Designing an antibody against an acetyltransferase

The target is an acetyltransferase, a ribosomal protein N-acetylase, from Kytococcus sedentarius.

Target sequence: MDLPAPLILTTERCRVEALTPADAEVVFAYRSQPEVCRYLGHAAWTDLDQAREWITDSPAEGGGRLGIHADGVLVGDVMLRARPAAAVDGASAPAHVASLGYALHPDHQGKGLAREAVGAVVQAGFERWGLHRIEARVFTGARPSSRLLADLGFTREGVLRQVVWSREGTWFDDEVWARLV

Starting antibody Fv, numbered sequentially along each chain: VH: DVQLQESGPSLVKPSQTLSLTCSVTGDPDIYDTWSWIRKFPGNRLEYMGYVYYFGGKFYNPSLKSRISITRDTSKNQYYLDLNSVTTEDTATYYCANSGLRYWGQGTLVTVSA VL: DIVLTQSPATLSVTPGNSVSLSCRASQSVYNSLHWYQQKSHESPRLLIKFASQSLSGIPSRFSGSGSGTDFTLSINSVETEDFGMYFCQQSIQDPYTFGGGTKLEIK

In silico complex, binder last:
Amino acid sequence: MDLPAPLILTTERCRVEALTPADAEVVFAYRSQPEVCRYLGHAAWTDLDQAREWITDSPAEGGGRLGIHADGVLVGDVMLRARPAAAVDGASAPAHVASLGYALHPDHQGKGLAREAVGAVVQAGFERWGLHRIEARVFTGARPSSRLLADLGFTREGVLRQVVWSREGTWFDDEVWARLV
Amino acid sequence: DVQLQESGPSLVKPSQTLSLTCSVTGDPDIYDTWSWIRKFPGNRLEYMGYVYYFGGKFYNPSLKSRISITRDTSKNQYYLDLNSVTTEDTATYYCANSGLRYWGQGTLVTVSA
Amino acid sequence: DIVLTQSPATLSVTPGNSVSLSCRASQSVYNSLHWYQQKSHESPRLLIKFASQSLSGIPSRFSGSGSGTDFTLSINSVETEDFGMYFCQQSIQDPYTFGGGTKLEIK
């Protein structure tokens, strides 16, 4: 199932809508910071073209990268990547599942903006797109991310031990979180 | 299961504010979306807007800036305010939860002088 | 806004026969199309969600099909309690919109 485009969600303080190439400079401004990227799957970017390519490299299996805007300012991004649920041979799943990712500009953290915007996207996934399950993977140590997921009604389902080699030369565990419809 | 019930005045004069309360009982999910819908004479349904616990909200542009949906989570109550009403706002007003699965009984509001 | 067009406006049927109600969207709503029943003096009742998904407590004679722009609600062997209004509703895009309804009445 293809996700609709454009998606526009409005919350009390935020507007969430698809990123465009015009957003690349702002996305680069926070995703080029090592502290923002410490628990992300990419190193801090060093070239604006990395942001441009990242924005335009949308997955073919649904979901675009969405910008989070507060007071007309792009403060972060969020994505749901949907896919058909797995089914046993001879069955067809009636619904899709999705993976959730997000990041916020450091100057806008700690104000509940991520909870508000990401919560709206999660709710839209269930209510508008009929997702059965939304999951997120969080490196152990990313406490603000696991705290946010818990606040949004996600359950920690497990820990994948020593599954990711970090840029700091240690193995990270990966926490699996999910929320069901 | 949840039960929803609308309450408020059944008669409102033009130019006044229509104010309704949705009271929720049972076992409500705090992550639900709480919606207001109205049904005009002639069976036309209009989705008015929603609010959800962590600040998601939407108001139908057809209502412009006249609508406000708010909540008091300590009372499990959700409120509709519709400003500057006219006779065209005469309708049965409903509240509903996520996916419009459970609806209140509806309350008829007549706008007349 | 996405316009949902329901046809026919009125459908007369003898109990025991089967019927199909149509809903057509002005643009693709994917599978985010839902069906409701509303009897006189009652609130709407969700029958089918996301085009074809059943709900607990809804008789199995109700089923839904379709995707994109064309959707059908089917009622096998209509019973006397099934008479009333039927509405489709899309949830893919703000504002959510409803169809104009089909009245199912006794022939």
């Amino acid at each position: 199932m293809d996700l609709p485009a454009p998606l526009i969600l409005t919350t009390e303080r935020c507007r969430v809508e698809a990123l465009t190439p015009a957003d690349a400079e702002v996305v680069f401004a926070y995703r080029s910071q090592p502290e923002v990227c410490r628990y992300l799957g990419h190193a801090a970017w060093t070239d604006l073209d990395q942001a441009r390519e990242w924005i335009t490299d949308s997955p073919a299996e649904g979901g675009g990268r969405l910008g989070i805007h507060a007071d007309g300012v792009l403060v972060g991004d969020v994505m749901l990547r949907a896919r058909p649920a797995a089914a046993v041979d001879g069955a067809s799943a009636p619904a899709h599942v999705a993976s959730l990712g997000y990041a916020l500009h450091p100057d806008h953290q700690g104000k509940g903006l991520a909870r508000e915007a990401v919560g709206a996207v999660v709710q839209a996934g269930f209510e508008r797109w009929g997702l059965h399950r939304i999951e997120a993977r969080v490196f152990t140590g990313a406490r603000p991310s696991s705290r946010l997921l818990a606040d949004l009604g996600f359950t920690r389902e497990g820990v994948l031990r020593q599954v990711v080699w970090s840029r700091e030369g240690t193995w990270f565990d990966d926490e699996v979180w999910a929320r069901l419809v | 299961d949840v039960q929803l019930q609308e309450s408020g005045p059944s008669l409102v004069k033009p130019s006044q504010t229509l104010s309704l309360t949705c009271s929720v009982t049972g076992d409500p999910d705090i992550y639900d979306t709480w919606s207001w819908i109205r049904k005009f004479p002639g069976n036309r349904l209009e989705y008015m807007g929603y609010v959800y616990y962590f600040g998601g909200k939407f108001y139908n542009p057809s209502l412009k800036s006249r609508i406000s949906i708010t909540r008091d989570t300590s009372k499990n109550q959700y409120y509709l305010d519709l400003n500057s009403v006219t006779t065209e706002d005469t309708a049965t007003y409903y509240c509903a939860n996520s996916g419009l699965r459970y609806w209140g009984q509806g309350t008829l509001v007549t706008v007349s002088a | 806004d996405i316009v949902l067009t329901q046809s026919p406006a009125t459908l007369s049927v003898t109990p025991g026969n089967s019927v199909s109600l149509s809903c057509r969207a002005s643009q693709s709503v994917y599978n985010s199309l839902h069906w409701y029943q509303q009897k006189s003096h009652e609130s709407p009742r969700l029958l089918i969600k996301f085009a074809s998904q059943s709900l607990s407590g809804i008789p199995s004679r109700f089923s839904g099909s379709g995707s994109g722009t064309d959707f059908t609600l089917s009622i096998n062997s209509v019973e006397t309690e099934d008479f009333g209004m039927y509405f489709c509703q899309q949830s893919i895009q703000d504002p959510y919109t409803f169809g104009g309804g089909t009245k199912l009445e006794i022939k």

Every structure here is computed, and every verdict on binding is a prediction drawn from a modeled interface rather than a measurement.

1. Is light-chain Y30→L an upgrade for binding over the parent, the best design so far? Result: No, it is a predicted downgrade, and the starting design remains the parent. In CDR-L1, the tyrosine rests against target D2 and P4, whereas leucine only grazes D2. Heavy-chain S98 gains a hydrogen bond to target E127, but this apparently cannot make up for losing the broad ring.

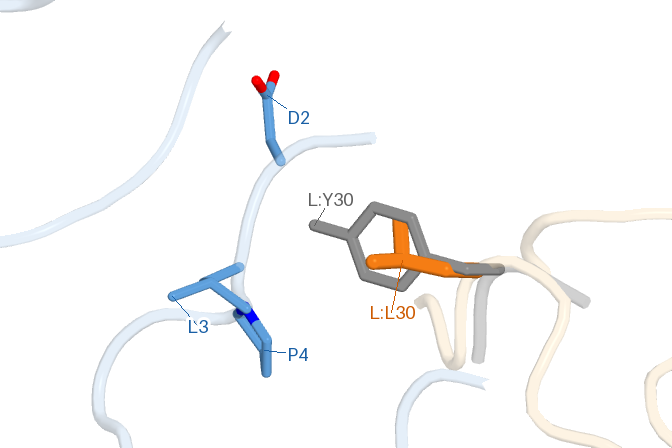
Light-chain Y30→L, with the old side chain in gray, the new one in orange and target D2, L3 and P4 in blue. Here and below, any dashes link polar atoms that lie close in one sampled model; the discussion ignores those that don't recur across predictions.

2. Claim: the heavy-chain D32→G mutant binds better than the parent. Agree or disagree? Result: Agree, it is predicted to bind better, and it becomes the parent. Both residues at this CDR-H1 position only brush target Q123 and E127, so the changes lie elsewhere. The heavy-chain T33 backbone gains a hydrogen bond to target E127, and light-chain S91 gains one to the target R128 backbone. Against that, heavy-chain T33 and S98 lose their bonds to target Q123, heavy-chain G55 loses its backbone bond to target E12, and heavy-chain D29 approaches the like-charged E127. These mixed changes do not clearly explain the gain, though glycine may let the loop settle more comfortably.

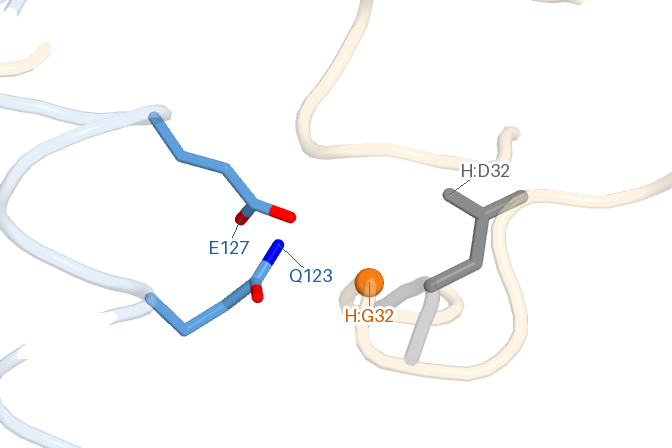
Heavy-chain D32→G, with target Q123 and E127.

3. Could heavy-chain D29→E + Y52→P cost the antibody some of its grip? Result: Yes, the predicted grip loosens greatly. In the parent, D29 of CDR-H1 lies near target E127, while Y52 of CDR-H2 contacts target T11 and A120 and hydrogen-bonds to the backbone of E116 and A120. The mutant cannot be placed reliably on the target, so its contacts are unknown. Glutamate keeps the negative charge and proline may distort CDR-H2, but their effects cannot be separated.

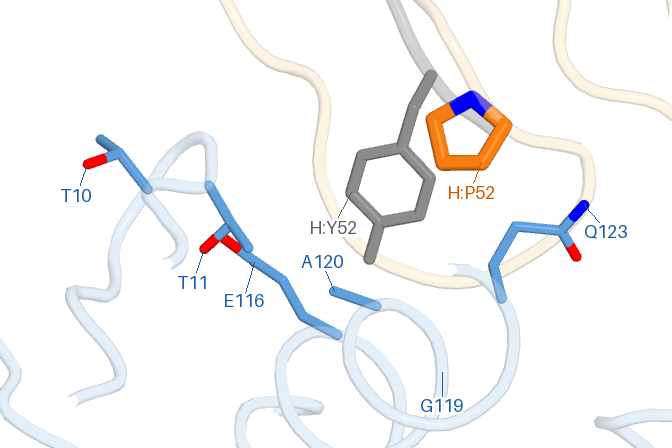
Heavy-chain Y52→P, with target residues including T11, E116, A120 and Q123.

4. Would heavy-chain G32→M + G99→A disrupt binding? Result: Yes, modeled binding is severely disrupted. Methionine, like the glycine before it, only skims target Q123 and E127. In CDR-H3, G99 has a backbone hydrogen bond to E127, while alanine makes no lasting contact. Heavy-chain T33 also stops packing against E127. Heavy-chain Y31, G55 and S98 gain hydrogen bonds without rescuing the mutant, perhaps because one or both added side chains spoil the fit around E127.

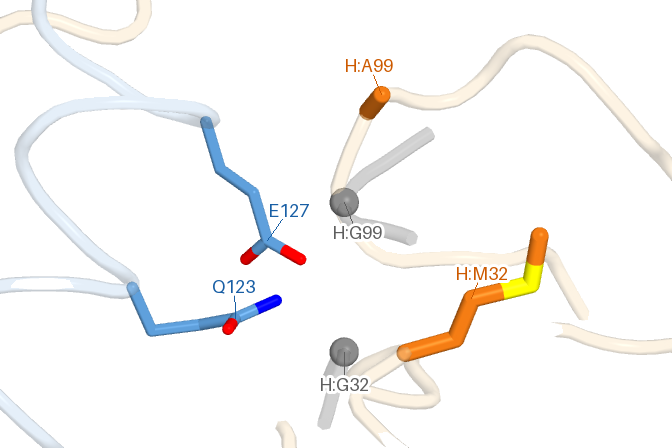
Heavy-chain G32→M + G99→A, with target Q123 and E127.

5. Is the heavy-chain G32→L + G99→R mutant worse at binding than the parent? Result: Yes, it is predicted to be far worse. Leucine keeps only the faint contact with target Q123 and E127. Arginine might seem a natural partner for E127, yet it lies against that residue without forming a salt bridge. It bonds to the target F126 backbone, while glycine's backbone bond to E127 disappears, as does the bond from light-chain S91 to target R128. Either mutation could contribute to the decline.

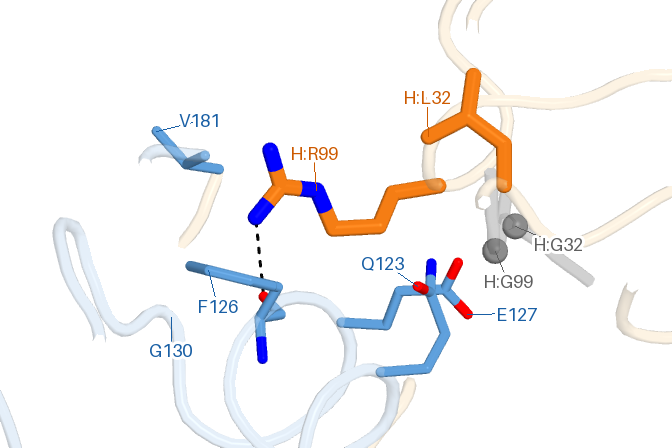
Heavy-chain G32→L + G99→R, with target residues including Q123, F126 and E127.

6. Is light-chain Y30→W + F50→E an upgrade over the parent? Result: No, it is a computed downgrade. Tryptophan keeps the contact with target P4 and exchanges D2 for M1 and W129. In CDR-L2, F50 spans target E127 through G130, whereas glutamate reaches only W129 and G130, bonding to the latter's backbone. Light-chain S91 and Y96 add contacts with target R128. Replacing an aromatic face with a charge that prefers water may outweigh these gains, although the tryptophan could also be responsible.

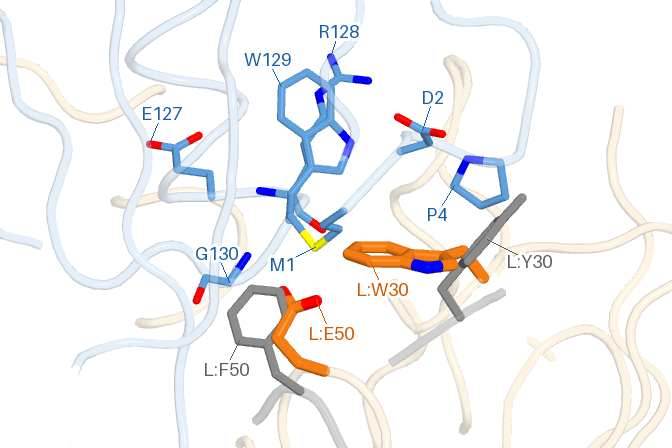
Light-chain Y30→W + F50→E, with target M1, D2, P4 and E127 through G130.

7. Claim: the light-chain D94→G mutant binds better than the parent. Agree or disagree? Result: Disagree; it is expected to bind far worse. This CDR-L3 aspartate forms a salt bridge with target R128, which glycine hardly reaches. Heavy-chain Y50 loses its hydrogen bond to R128 too, suggesting that the aspartate both pairs with the arginine and positions it for other partners. Extra packing by heavy-chain T33 and Y52 does not compensate.

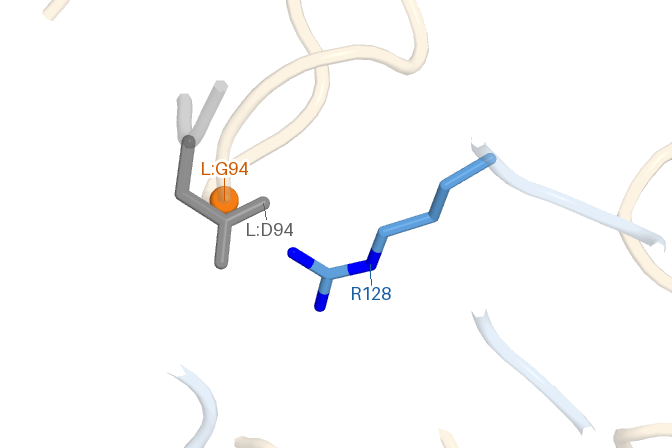
Light-chain D94→G, with target R128.

8. Could heavy-chain F54→K weaken the antibody's hold on the target? Result: Yes, the modeled hold loosens. The CDR-H2 phenylalanine sits against target R115, E116 and L152, and lysine retains only R115. A ring probably suits the nonpolar surface of L152 and the carbon stems of its charged neighbors. Lysine covers less of that patch and brings a positive charge toward an arginine.

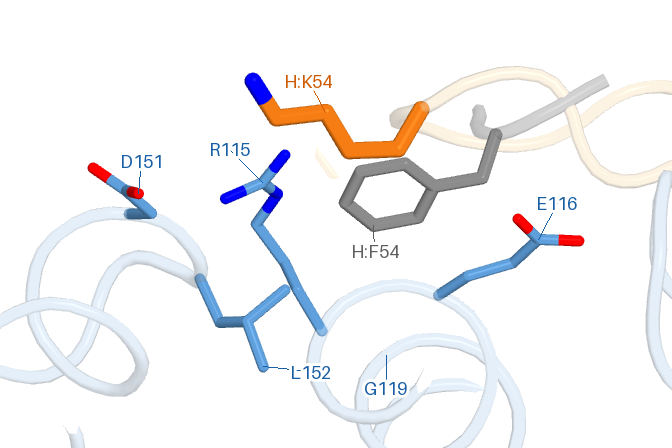
Heavy-chain F54→K, with target residues including R115, E116 and L152.

9. Would heavy-chain Y31→N + G55→L disrupt binding? Result: Yes, binding is predicted to suffer. Y31 in CDR-H1 hydrogen-bonds to the target D151 backbone and lies across L152, G153 and R179, but the shorter asparagine keeps only R179. In CDR-H2, leucine makes fuller contact with target E12 than glycine does, and heavy-chain Y52 picks up target G119. The lost tyrosine contacts are a plausible cause, though this pair does not isolate them.

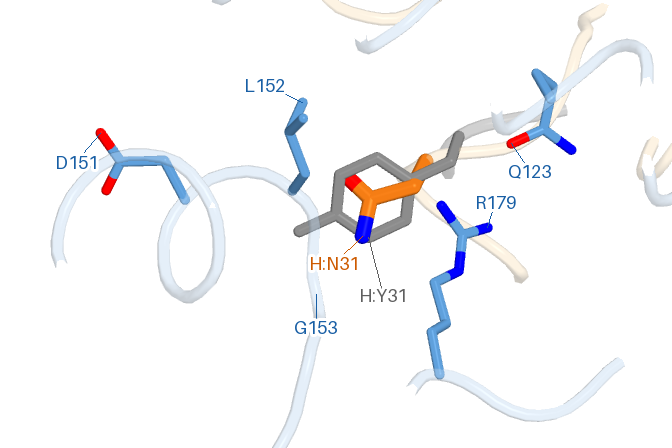
Heavy-chain Y31→N, with target Q123, D151, L152, G153 and R179.

10. Is the mutant with heavy-chain G99→N + light-chain Q93→G a poorer binder than the parent? Result: Yes, its computed binding is worse. Asparagine leans on target E127 but lacks glycine's backbone hydrogen bond to it. In CDR-L3, removing the glutamine ends a marginal contact with target R128, and light-chain S91 also loses its bond to that residue. The missing hydrogen bonds may explain the decline, but each mutation's share is uncertain.

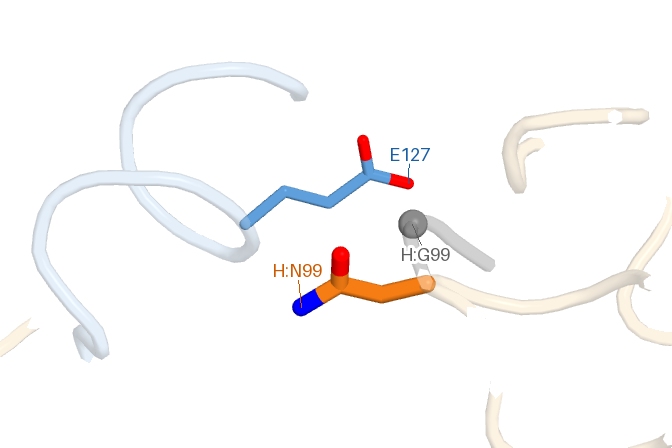
Heavy-chain G99→N, with target E127.

11. Is heavy-chain F54→W + K57→H an upgrade over the parent? Result: No, it is predicted to be a sideways move, so the parent stays. Tryptophan keeps target L152 and trades R115 and E116 for G119. Also in CDR-H2, lysine grazes target T10, and histidine touches T10 through E12 just as lightly. Heavy-chain D29 gains a salt bridge to target R179 with no evident net benefit. Position 54 seems to tolerate another aromatic ring, at least in this pairing.

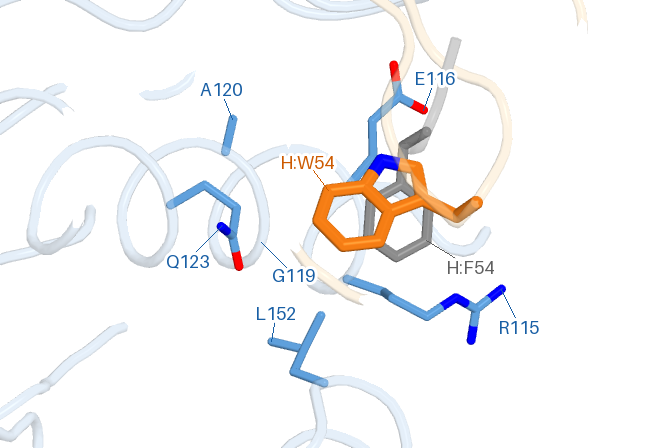
Heavy-chain F54→W, with target residues including R115, E116, G119 and L152.

12. Claim: the heavy-chain Y31→D mutant binds better than the parent. Agree or disagree? Result: Disagree; its predicted binding is worse. Aspartate stays against target R179 and forms a salt bridge with it, but gives up the tyrosine's bond to the D151 backbone and its contacts with L152 and G153. As with asparagine, a short side chain seems unable to span this patch, even when its charge is complementary.

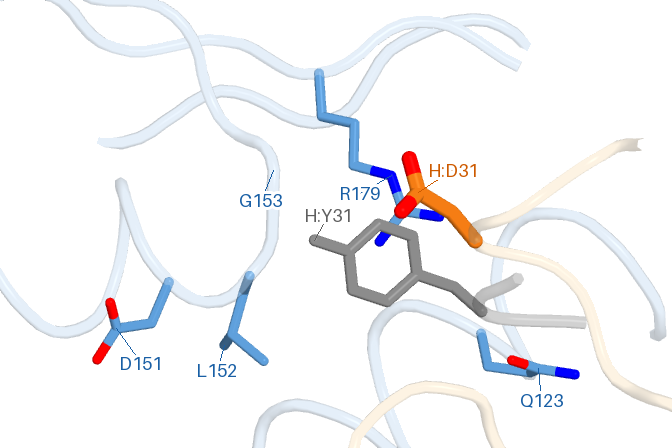
Heavy-chain Y31→D, with target Q123, D151, L152, G153 and R179.

13. Could heavy-chain G99→M cost the antibody some grip? Result: Yes, the grip is expected to loosen. The backbone hydrogen bond to target E127 gives way to a glancing contact. Light-chain S91 loses its bond to target R128, although light-chain Y30 gains contact with target A5. This single mutation supports what the paired alanine, arginine and asparagine mutations suggest: having no side chain here probably lets the backbone reach E127.

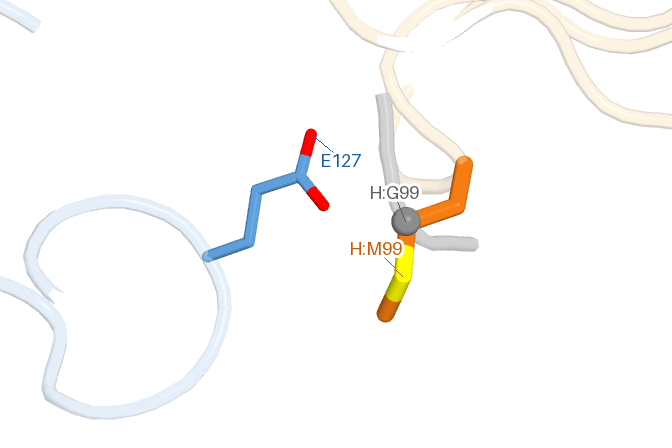
Heavy-chain G99→M, with target E127.

14. Would light-chain Y96→S disrupt binding? Result: Yes, predicted binding falls sharply. The CDR-L3 tyrosine lies against target R128, while serine has no persistent contact with the target. Aromatic rings pair well with arginine's flat, positively charged end, and losing such support likely explains the drop. Heavy-chain D29 no longer sits near target E127, but any relief of repulsion is apparently too small to compensate.

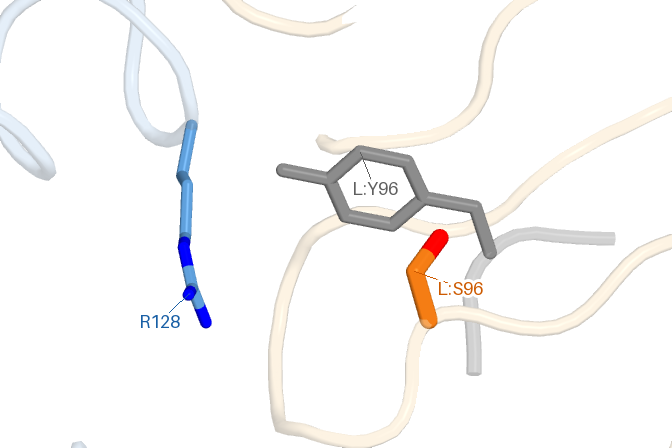
Light-chain Y96→S, with target R128.

15. Is the heavy-chain I30→K + Y52→L mutant worse at binding than the parent? Result: No, it is predicted to be better, and it becomes the parent. Position 30 in CDR-H1 has no stable target contact before or after. At 52, leucine drops the tyrosine's contact with target T11 and its bonds to the E116 and A120 backbone, nestling against A120 and Q123. Heavy-chain G55 regains its backbone bond to target E12, while light-chain S91 loses its bond to target R128. A compact nonpolar side chain may fit this helix face better, but an indirect contribution from the lysine cannot be excluded.

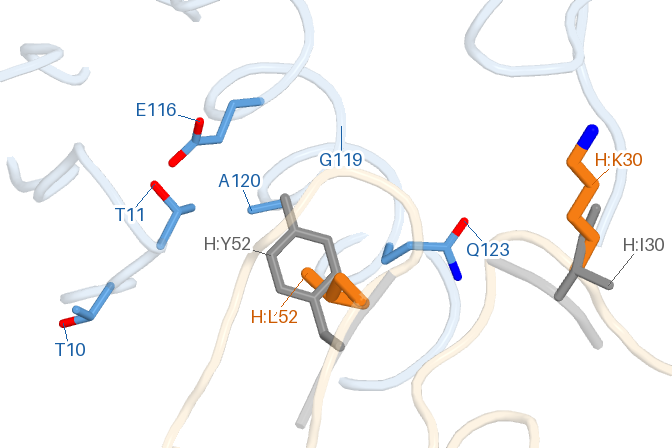
Heavy-chain I30→K + Y52→L, with target residues including T11, E116, A120 and Q123.

The best design overall carries heavy-chain I30→K + D32→G + Y52→L with an unchanged light chain. It is predicted to bind far better than the starting antibody, and its interface is modeled with confidence.

Final sequence: VH: DVQLQESGPSLVKPSQTLSLTCSVTGDPDKYGTWSWIRKFPGNRLEYMGYVLYFGGKFYNPSLKSRISITRDTSKNQYYLDLNSVTTEDTATYYCANSGLRYWGQGTLVTVSA VL: DIVLTQSPATLSVTPGNSVSLSCRASQSVYNSLHWYQQKSHESPRLLIKFASQSLSGIPSRFSGSGSGTDFTLSINSVETEDFGMYFCQQSIQDPYTFGGGTKLEIK

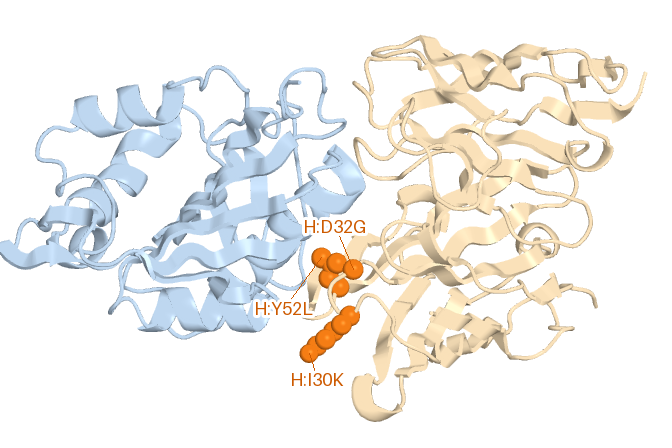
The whole final complex, with the target in pale blue, the antibody in pale orange and the side chains that differ from the start as orange spheres.

What does this target want from a binder? The predictions favor a close fit around its helical residues E127 and R128. Target R128 is best served by an acid at light-chain 94 and an aromatic ring at light-chain 96, accompanied by a hydrogen bond from heavy-chain Y50. Target E127 takes hydrogen bonds from heavy-chain T33 and the G99 backbone, and glycine is the preferred residue among those tried at heavy-chain 32 and 99.

Around that center, the predictions favor tyrosine at heavy-chain 31 to span target D151 through G153 and R179, an aromatic at heavy-chain 54 against target L152, and tyrosine at light-chain 30 against target P4. On the weaker evidence of paired mutations, they also favor keeping light-chain F50 and combining heavy-chain L52 with K30. They argue against shrinking the partners of R128, adding a side chain at heavy-chain 99, exchanging broad aromatic contacts for charged groups and, tentatively, placing proline at heavy-chain 52.